A nanobody against an alphaproteobacterial response regulator domain

A phenylalanine on a helix, flanked by leucines and acidic side chains, marks this site on a response regulatory domain-containing protein from Alphaproteobacteria. All structures and binding outcomes here are computed predictions, not measurements.

Target: MESIDLAQRRILVVEDEPLLAFDIIEQIEAHNGVALGPVTTLEAGLKALSEMHPDAAIINIHLGPKLVYELADRLLDQEVPFIFASSELRQDIPDRYNSVPLHAKPIDMVKAAAGLMKHGAAQAGE

Starting nanobody: QVQLQESGGGLVQAGGSLRLSCAASGNISSDTVMGWYRQAPGKEREFVAAIRGNRRKIYADSVKGRFTISRDNAKNTVYLQMNSLKPEDTAVYYCASPSIGYWGQGTQVTVSS

Structure prediction before any mutation:
């Protein structure tokens, strides 16, 4: 029996499709996490990152006419763990995100949880 | 292989009611998110309502207070009760489960004034 515990981590959800956002939020809450959002635009995502101080994020790559990459860069810079929830192929995503897990929609939170819980491992060699 | 089959559409006078059903064949978890979208002629498909299990529900603003989504896990069926129908509710209504990537074929709802 596969089970995960998000341990009250505050997880920012950036997804503009209502049914998919609802699914992600329900899975976060079902596994003892705290969902922040959903936010549906790049601008709202950037604001939420700066104001809510999330522990982790789940982000779609396409947000209407814009790509999420400015937010993704800030998450990397602030060392906030995150995953992409997207239909994009890995080869179509910039190489700077190679260490960021890519999950097809719809998300399986059991598989995605490791990417939302990472701390310190990427920094061990420094 | 999972299939979703909508039923319950039809012609109804404004102010009337209809109940749509979405029966799932195959193995679908009772905790899977299920929902309804609709598409009017010449318009983009729009979200209507979603449910997870028998508890958490969300609605588009345009249908809040008039539509109710529900689920019968024993029958593996999701319902959309549509009350106080308006001509602008005229559309093909689709059942969907985004967590498994399936869509039904749609059922026509026509609301006459």
């Amino acid at each position: 029996m596969e089970s995960i515990d998000l341990a009250q981590r505050r997880i920012l959800v950036v997804e503009d499709e209502p049914l998919l956002a609802f699914d992600i939020i329900e899975q976060i809450e079902a596994h003892n996490g705290v969902a922040l959002g959903p936010v549906t635009t790049l601008e709202a995502g950037l604001k939420a990152l700066s104001e809510m101080h999330p522990d982790a994020a789940i982000i779609n790559i396409h947000l209407g006419p814009k790509l999420v990459y400015e937010l993704a860069d800030r998450l990397l810079d602030q060392e906030v763990p995150f995953i992409f929830a997207s239909s994009e192929l890995r080869q179509d995503i910039p190489d700077r995100y190679n260490s960021v897990p890519l999950h097809a929609k719809p998300i399986d939170m059991v598989k995605a949880a490791a990417g939302l819980m990472k701390h310190g491992a990427a920094q061990a060699g420094e | 292989q999972v299939q979703l089959q909508e039923s319950g559409g039809g012609l109804v006078q404004a102010g009337g009611s209809l109940r749509l059903s979405c029966a799932a064949s195959g193995n679908i978890s009772s905790d899977t998110v299920m929902g309804w979208y609709r598409q009017a002629p010449g318009k983009e498909r729009e979200f209507v309502a979603a449910i997870r299990g028998n508890r958490r529900k969300i609605y588009a603003d345009s249908v809040k207070g008039r539509f109710t989504i529900s689920r019968d896990n024993a029958k593996n069926t999701v319902y959309l009760q549509m009350n106080s129908l308006k001509p602008e509710d005229t559309a093909v209504y689709y059942c969907a489960s985004p967590s498994i990537g399936y869509w039904g074929q749609g059922t026509q709802v026509t609301v006459s004034s």

Numbering runs sequentially along each chain, not by an antibody scheme. Every edit is to the nanobody, and each mutant is made from and compared with the current lead, initially the starting design.

1. What happens with arginine 52 to isoleucine, arginine 56 to valine, isoleucine 58 to leucine and serine 99 to asparagine? The first three, in CDR2, touch target Phe22, both arginines meet target Glu26, and Ser99 touches target Pro106. Result: The mutant is a poorer predicted binder, with no reliable placement. Losing positive charge beside an acidic helix may contribute.

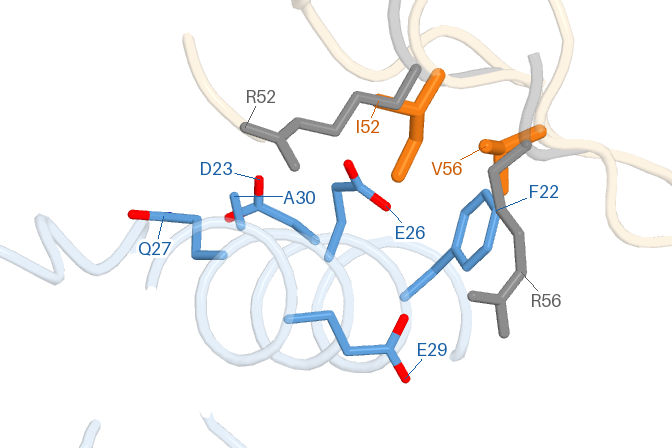
Arginine 52 to isoleucine and arginine 56 to valine near target Phe22 and Glu26, with old side chains gray, new ones orange and target residues blue. Dashes in these pictures mark polar contacts in a single prediction; some don't hold up in repeat predictions, and the text doesn't count them.

2. What about glycine 35 to histidine with arginine 52 to alanine? Gly35, in CDR1, grazes target Leu19; Arg52 hydrogen-bonds to the backbone of target Glu26. Result: This is a far poorer predicted binder, its position uncertain. Alanine cannot form that side-chain bond, and histidine may crowd Leu19.

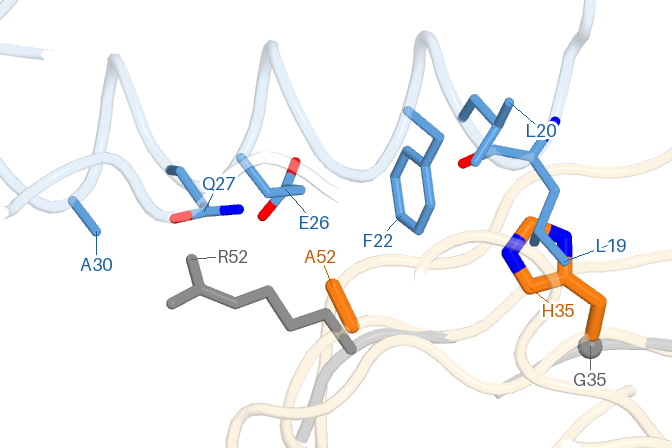
Glycine 35 to histidine and arginine 52 to alanine, overlaid on the earlier pose near target Leu19 and Glu26.

3. How do valine 33 to isoleucine and serine 99 to threonine fare? Val33, in CDR1, rests against target Leu19, Phe22 and Asp23; Ser99, in CDR3, meets target Pro106. Result: They make a poorer predicted binder without a dependable pose. Each adds just one carbon, so space may be tight at 33.

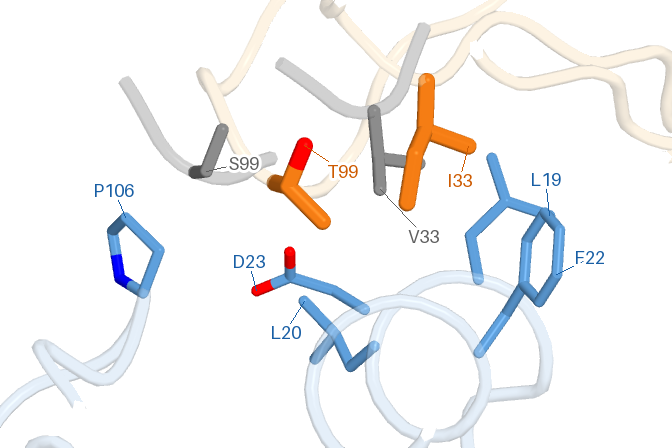
Valine 33 to isoleucine and serine 99 to threonine near target Leu19, Asp23 and Pro106.

4. What follows from isoleucine 51 to threonine, arginine 56 to leucine, lysine 57 to phenylalanine and isoleucine 58 to aspartate? All border target Phe22, and Arg56 forms salt bridges with target Glu26 and Glu29. Result: A far poorer predicted binder emerges, not reliably docked. The loop becomes more negative, which probably suits those glutamates badly.

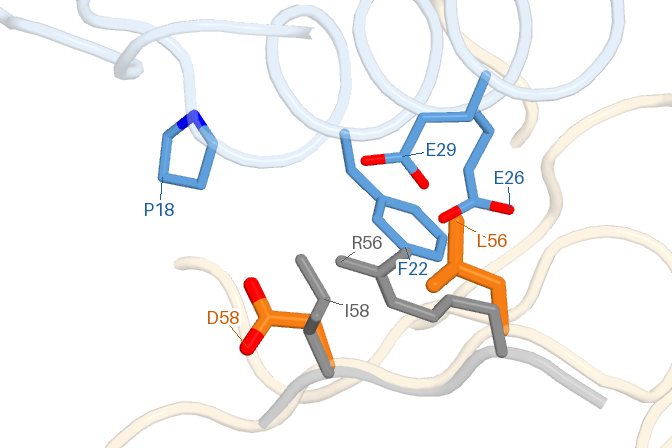
Arginine 56 to leucine and isoleucine 58 to aspartate, overlaid on the earlier pose near target Phe22 and Glu26.

5. What do alanine 50 to tyrosine and arginine 52 to tyrosine do? Both original residues lie against target Phe22. Result: The pair gives a far poorer predicted binder with no clear placement. Aromatic rings can stack, but a ring at 50 may occupy the space Phe22 needs.

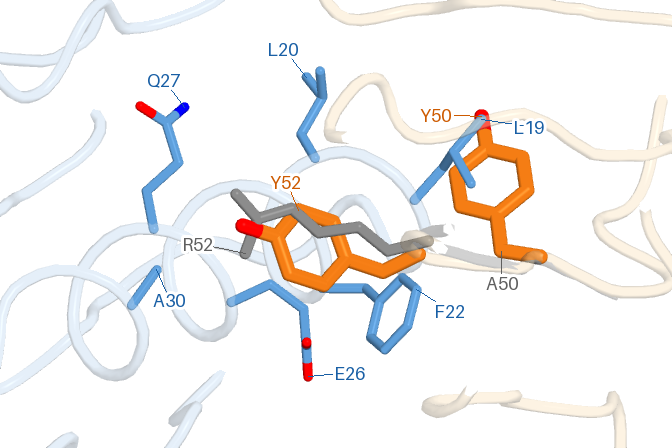
Alanine 50 and arginine 52 to tyrosine, overlaid on the earlier pose near target Phe22 and Glu26.

6. How about valine 33 to tyrosine, arginine 52 to tryptophan, arginine 55 to asparagine and isoleucine 58 to valine? Arg55 has no lasting target contact; the others surround target Phe22. Result: This too is a far poorer predicted binder, lacking a settled pose. Added bulk and lost charge are both plausible causes.

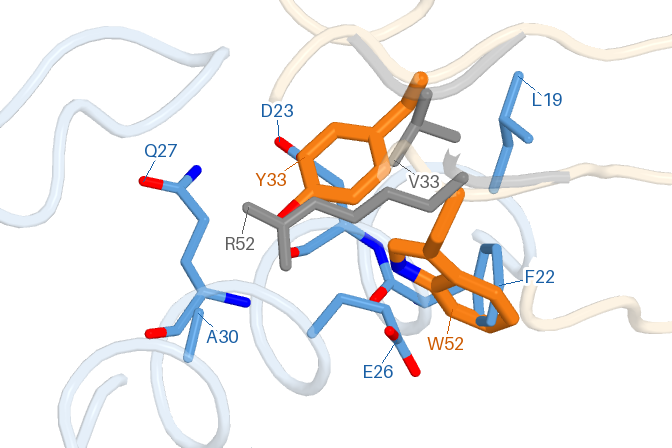
Valine 33 to tyrosine and arginine 52 to tryptophan, overlaid on the earlier pose near target Phe22 and Asp23.

7. What comes of isoleucine 51 to leucine with arginine 56 to isoleucine? Ile51 only brushes target Phe22, while Arg56 pairs with target Glu26 and Glu29. Result: The mutant cannot be placed reliably and is a far poorer predicted binder. The edit at 51 is conservative, so lost charge at 56 is the likelier cause.

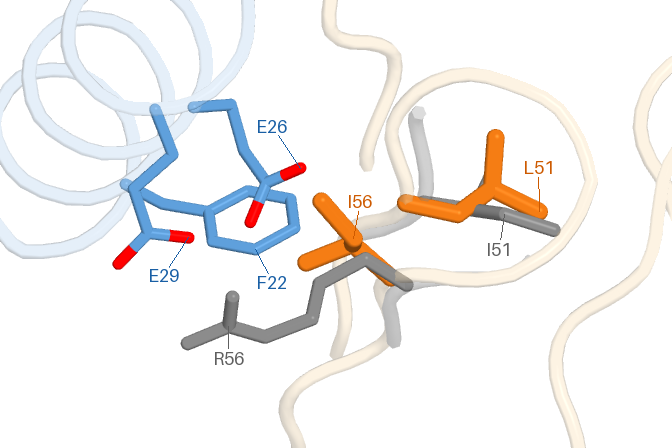
Isoleucine 51 to leucine and arginine 56 to isoleucine, overlaid on the earlier pose near target Phe22, Glu26 and Glu29.

8. What about alanine 50 to valine, arginine 52 to aspartate, arginine 56 to glutamine and proline 98 to tryptophan? The first three contact target Phe22; Pro98, in CDR3, lies on target Leu19 and Leu20. Result: Together they yield a far poorer predicted binder, its docking unresolved. Aspartate may repel target Glu26, and tryptophan may be too large.

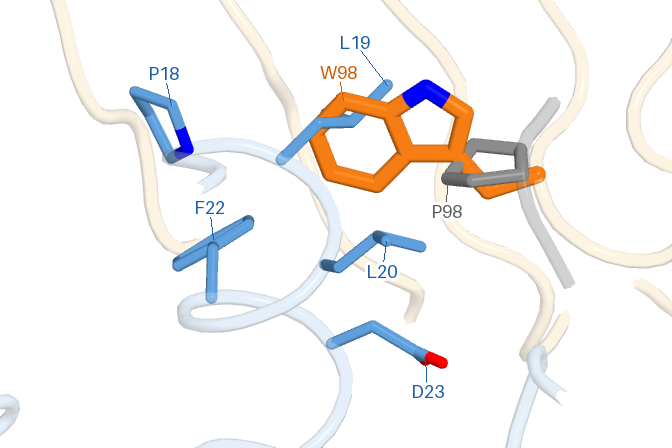
Proline 98 to tryptophan, overlaid on the earlier pose near target Leu19 and Leu20.

9. How do valine 33 to methionine and arginine 52 to asparagine compare? Both old residues touch target Phe22, with Val33 also meeting target Asp23 and Arg52 reaching target Glu26. Result: They give a poorer predicted binder with an uncertain pose. Methionine may overfill its space, while asparagine lacks arginine's reach and charge.

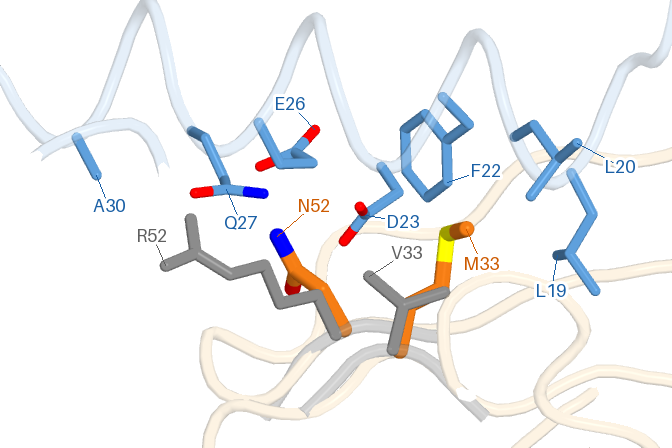
Valine 33 to methionine and arginine 52 to asparagine near target Phe22, Asp23 and Glu26.

10. What happens with glycine 35 to tryptophan and arginine 52 to tyrosine? Gly35 skims target Leu19; Arg52 lies along target Phe22 and Glu26. Result: The outcome is a far poorer predicted binder without a trustworthy pose. Tryptophan probably lacks room where glycine fits, though losing the arginine could also explain it.

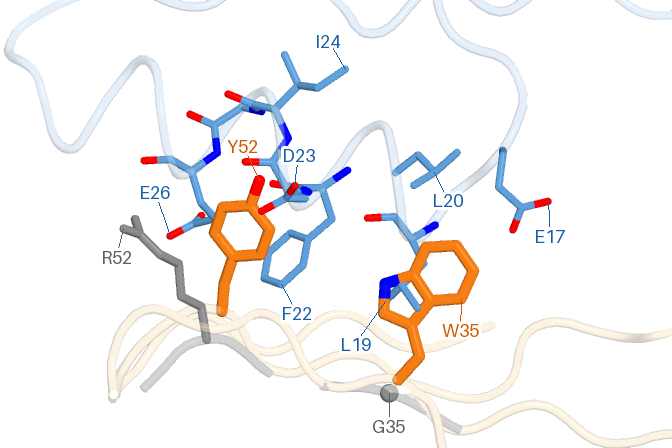
Glycine 35 to tryptophan and arginine 52 to tyrosine, overlaid on the earlier pose near target Leu19 and Phe22.

11. What of valine 33 to lysine with isoleucine 58 to phenylalanine? Both original residues contact target Phe22, and Val33 also touches target Leu19 and Asp23. Result: This mutant is a far poorer predicted binder and finds no convincing position. Lysine could in principle pair with Asp23, but may be too long for this spot.

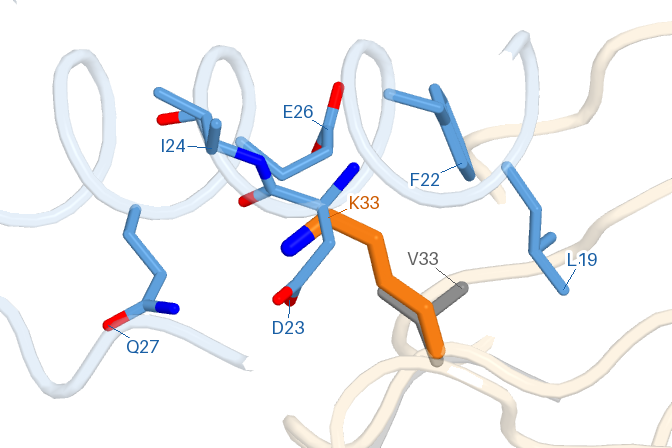
Valine 33 to lysine, overlaid on the earlier pose near target Leu19, Phe22 and Asp23.

12. How do valine 33 to threonine and proline 98 to valine fare? Val33 touches target Leu19, Phe22 and Asp23; Pro98 touches target Leu19 and Leu20. Result: The mutant is a far better predicted binder and becomes the current lead. Thr33 keeps valine's shape and contacts while adding a hydrogen bond to Asp23. Val98 holds both leucines and also reaches target Asp23 and Pro106. Either gain, or both, could be responsible.

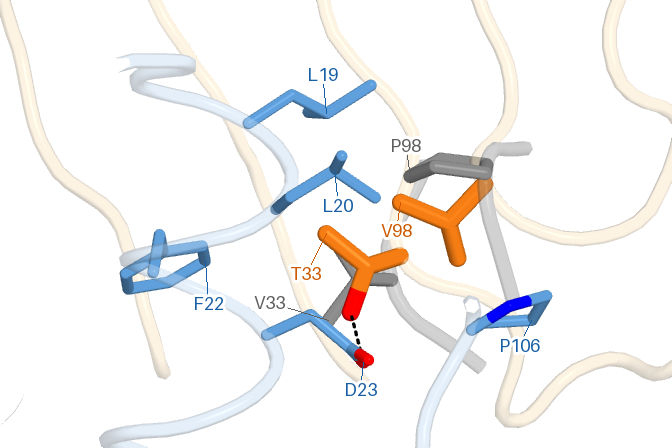
Valine 33 to threonine and proline 98 to valine near target Leu19, Leu20, Asp23 and Pro106.

13. What follows from aspartate 31 to asparagine, arginine 56 to lysine, isoleucine 58 to arginine and serine 99 to leucine? Asp31 has no stable contact, Arg56 now salt-bridges target Glu26 alone, Ile58 meets target Phe22, and Ser99 grazes target Pro106. Result: A better predicted binder emerges, and all four edits enter the current lead. Lys56 touches Glu26 without the salt bridge, and the other contacts are essentially unchanged. Contacts do not explain the gain; a more positive overall charge might.

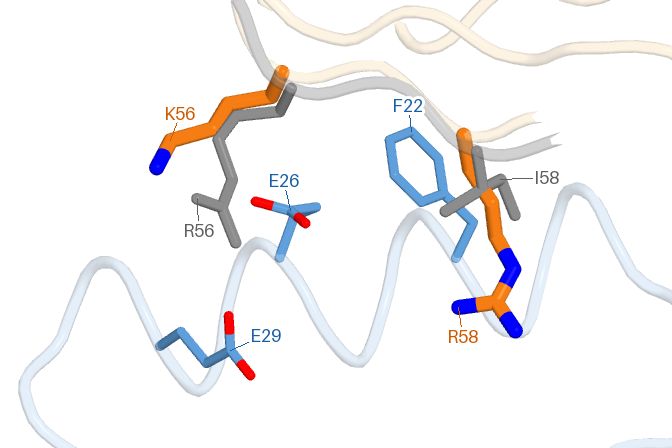
Arginine 56 to lysine and isoleucine 58 to arginine near target Phe22, Glu26 and Glu29.

14. What about alanine 50 to tyrosine, lysine 56 to methionine, alanine 96 to glycine and valine 98 to tryptophan? Ala50 meets target Phe22, Lys56 meets target Glu26, and Ala96 borders target Leu19, which Val98 contacts directly. Result: These make a far poorer predicted binder with no reliable pose. Crowding at 50 or 98, or lost charge at 56, may be responsible.

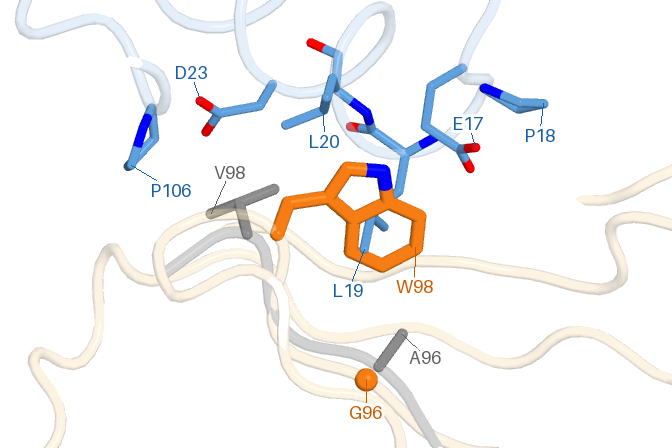
Alanine 96 to glycine and valine 98 to tryptophan, overlaid on the earlier pose near target Leu19 and Leu20.

15. What do lysine 57 to arginine, arginine 58 to tyrosine, serine 97 to aspartate and leucine 99 to phenylalanine do? Arg58 rests on target Phe22; the others lightly touch target Phe22, Leu19 and Pro106, respectively. Result: The combination is a far poorer predicted binder, its placement doubtful. The shift toward negative charge may disfavor this acidic site.

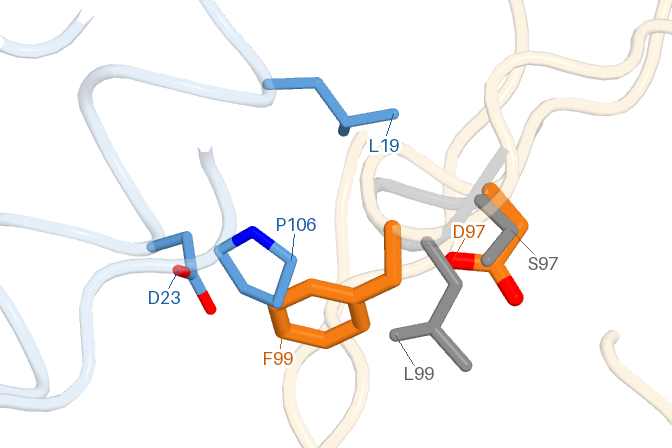
Serine 97 to aspartate and leucine 99 to phenylalanine near target Leu19, Asp23 and Pro106.

16. How about lysine 56 to arginine, lysine 57 to aspartate, arginine 58 to methionine and serine 97 to tyrosine? Lys56 contacts target Glu26, Arg58 contacts target Phe22, and Lys57 and Ser97 graze target Phe22 and Leu19, respectively. Result: This is a poorer predicted binder. Arg56 forms salt bridges with target Glu26 and Glu29, Met58 adds target Pro18, and the binder's Ile100 gains target Leu20. However, Val98 loses Leu19 and positive charge falls, which may outweigh those gains.

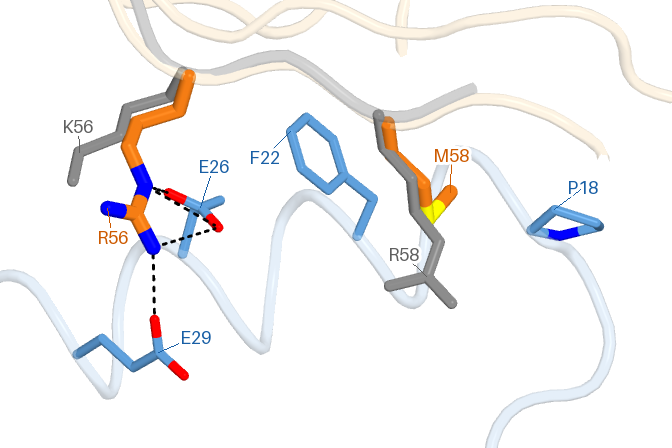
Lysine 56 to arginine and arginine 58 to methionine near target Pro18, Phe22, Glu26 and Glu29.

17. What comes of lysine 57 to threonine with glycine 101 to serine? Lys57 brushes target Phe22; Gly101, in CDR3, makes no lasting contact. Result: The pair gives a better predicted binder and joins the current lead. Neither position's contacts change, leaving the gain unexplained. It comes despite a lost positive charge, so net charge cannot be the whole story.

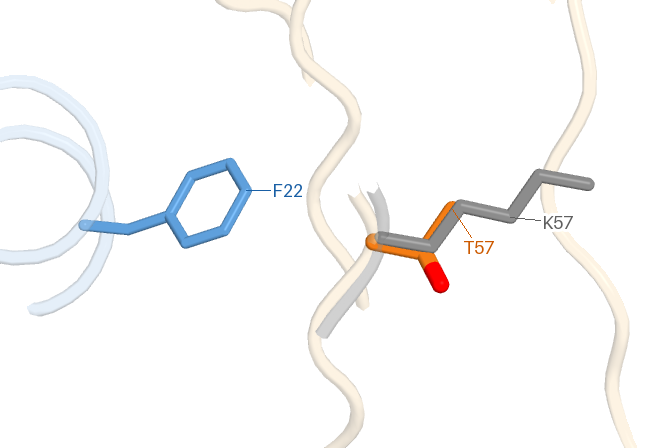
Lysine 57 to threonine beside target Phe22.

18. What happens with glycine 35 to serine and alanine 96 to leucine? Both original residues just reach target Leu19. Result: The mutant is a far poorer predicted binder without a dependable pose. Both edits add bulk, perhaps squeezing out Leu19.

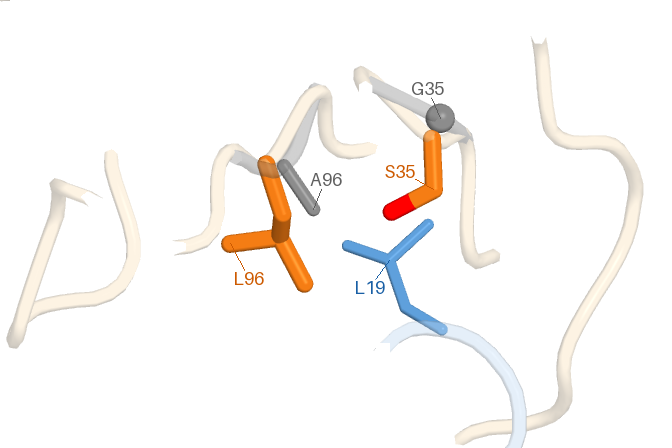
Glycine 35 to serine and alanine 96 to leucine, overlaid on the earlier pose near target Leu19.

The overall best is mutant 17, which also carries the edits of mutants 12 and 13. It is a far better predicted binder than the start, with a confidently modelled interface.

Final nanobody: QVQLQESGGGLVQAGGSLRLSCAASGNISSNTTMGWYRQAPGKEREFVAAIRGNRKTRYADSVKGRFTISRDNAKNTVYLQMNSLKPEDTAVYYCASVLISYWGQGTQVTVSS

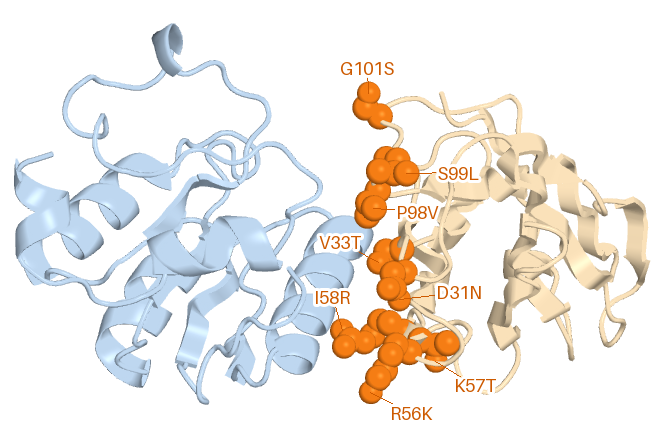
The final complex, with the target pale blue, the binder pale orange and side chains that differ from the start as orange spheres.

What does this target want? Since edits always come in groups, preferences at single positions are inferences. The predictions favor compact side chains around the target's Leu19, Leu20 and Phe22: threonine at binder position 33 to hydrogen-bond with target Asp23, valine at 98, and small residues at 35, 50 and 96. The binder's unedited framework also contributes, with Tyr37 hydrogen-bonding to target Glu17 and the Leu19 backbone, and Phe47 resting on target Pro18. Binder Leu99 lies against target Pro106.

Along the acidic helix, the predictions favor long, positive side chains on the binder: Arg52, which finally salt-bridges target Asp23, Lys56 beside target Glu26, and Arg58 against target Phe22. They disfavor replacing Arg52, neutralizing position 56, adding aspartates near the interface, and enlarging positions 33, 35 or 50 or putting tryptophan at 98.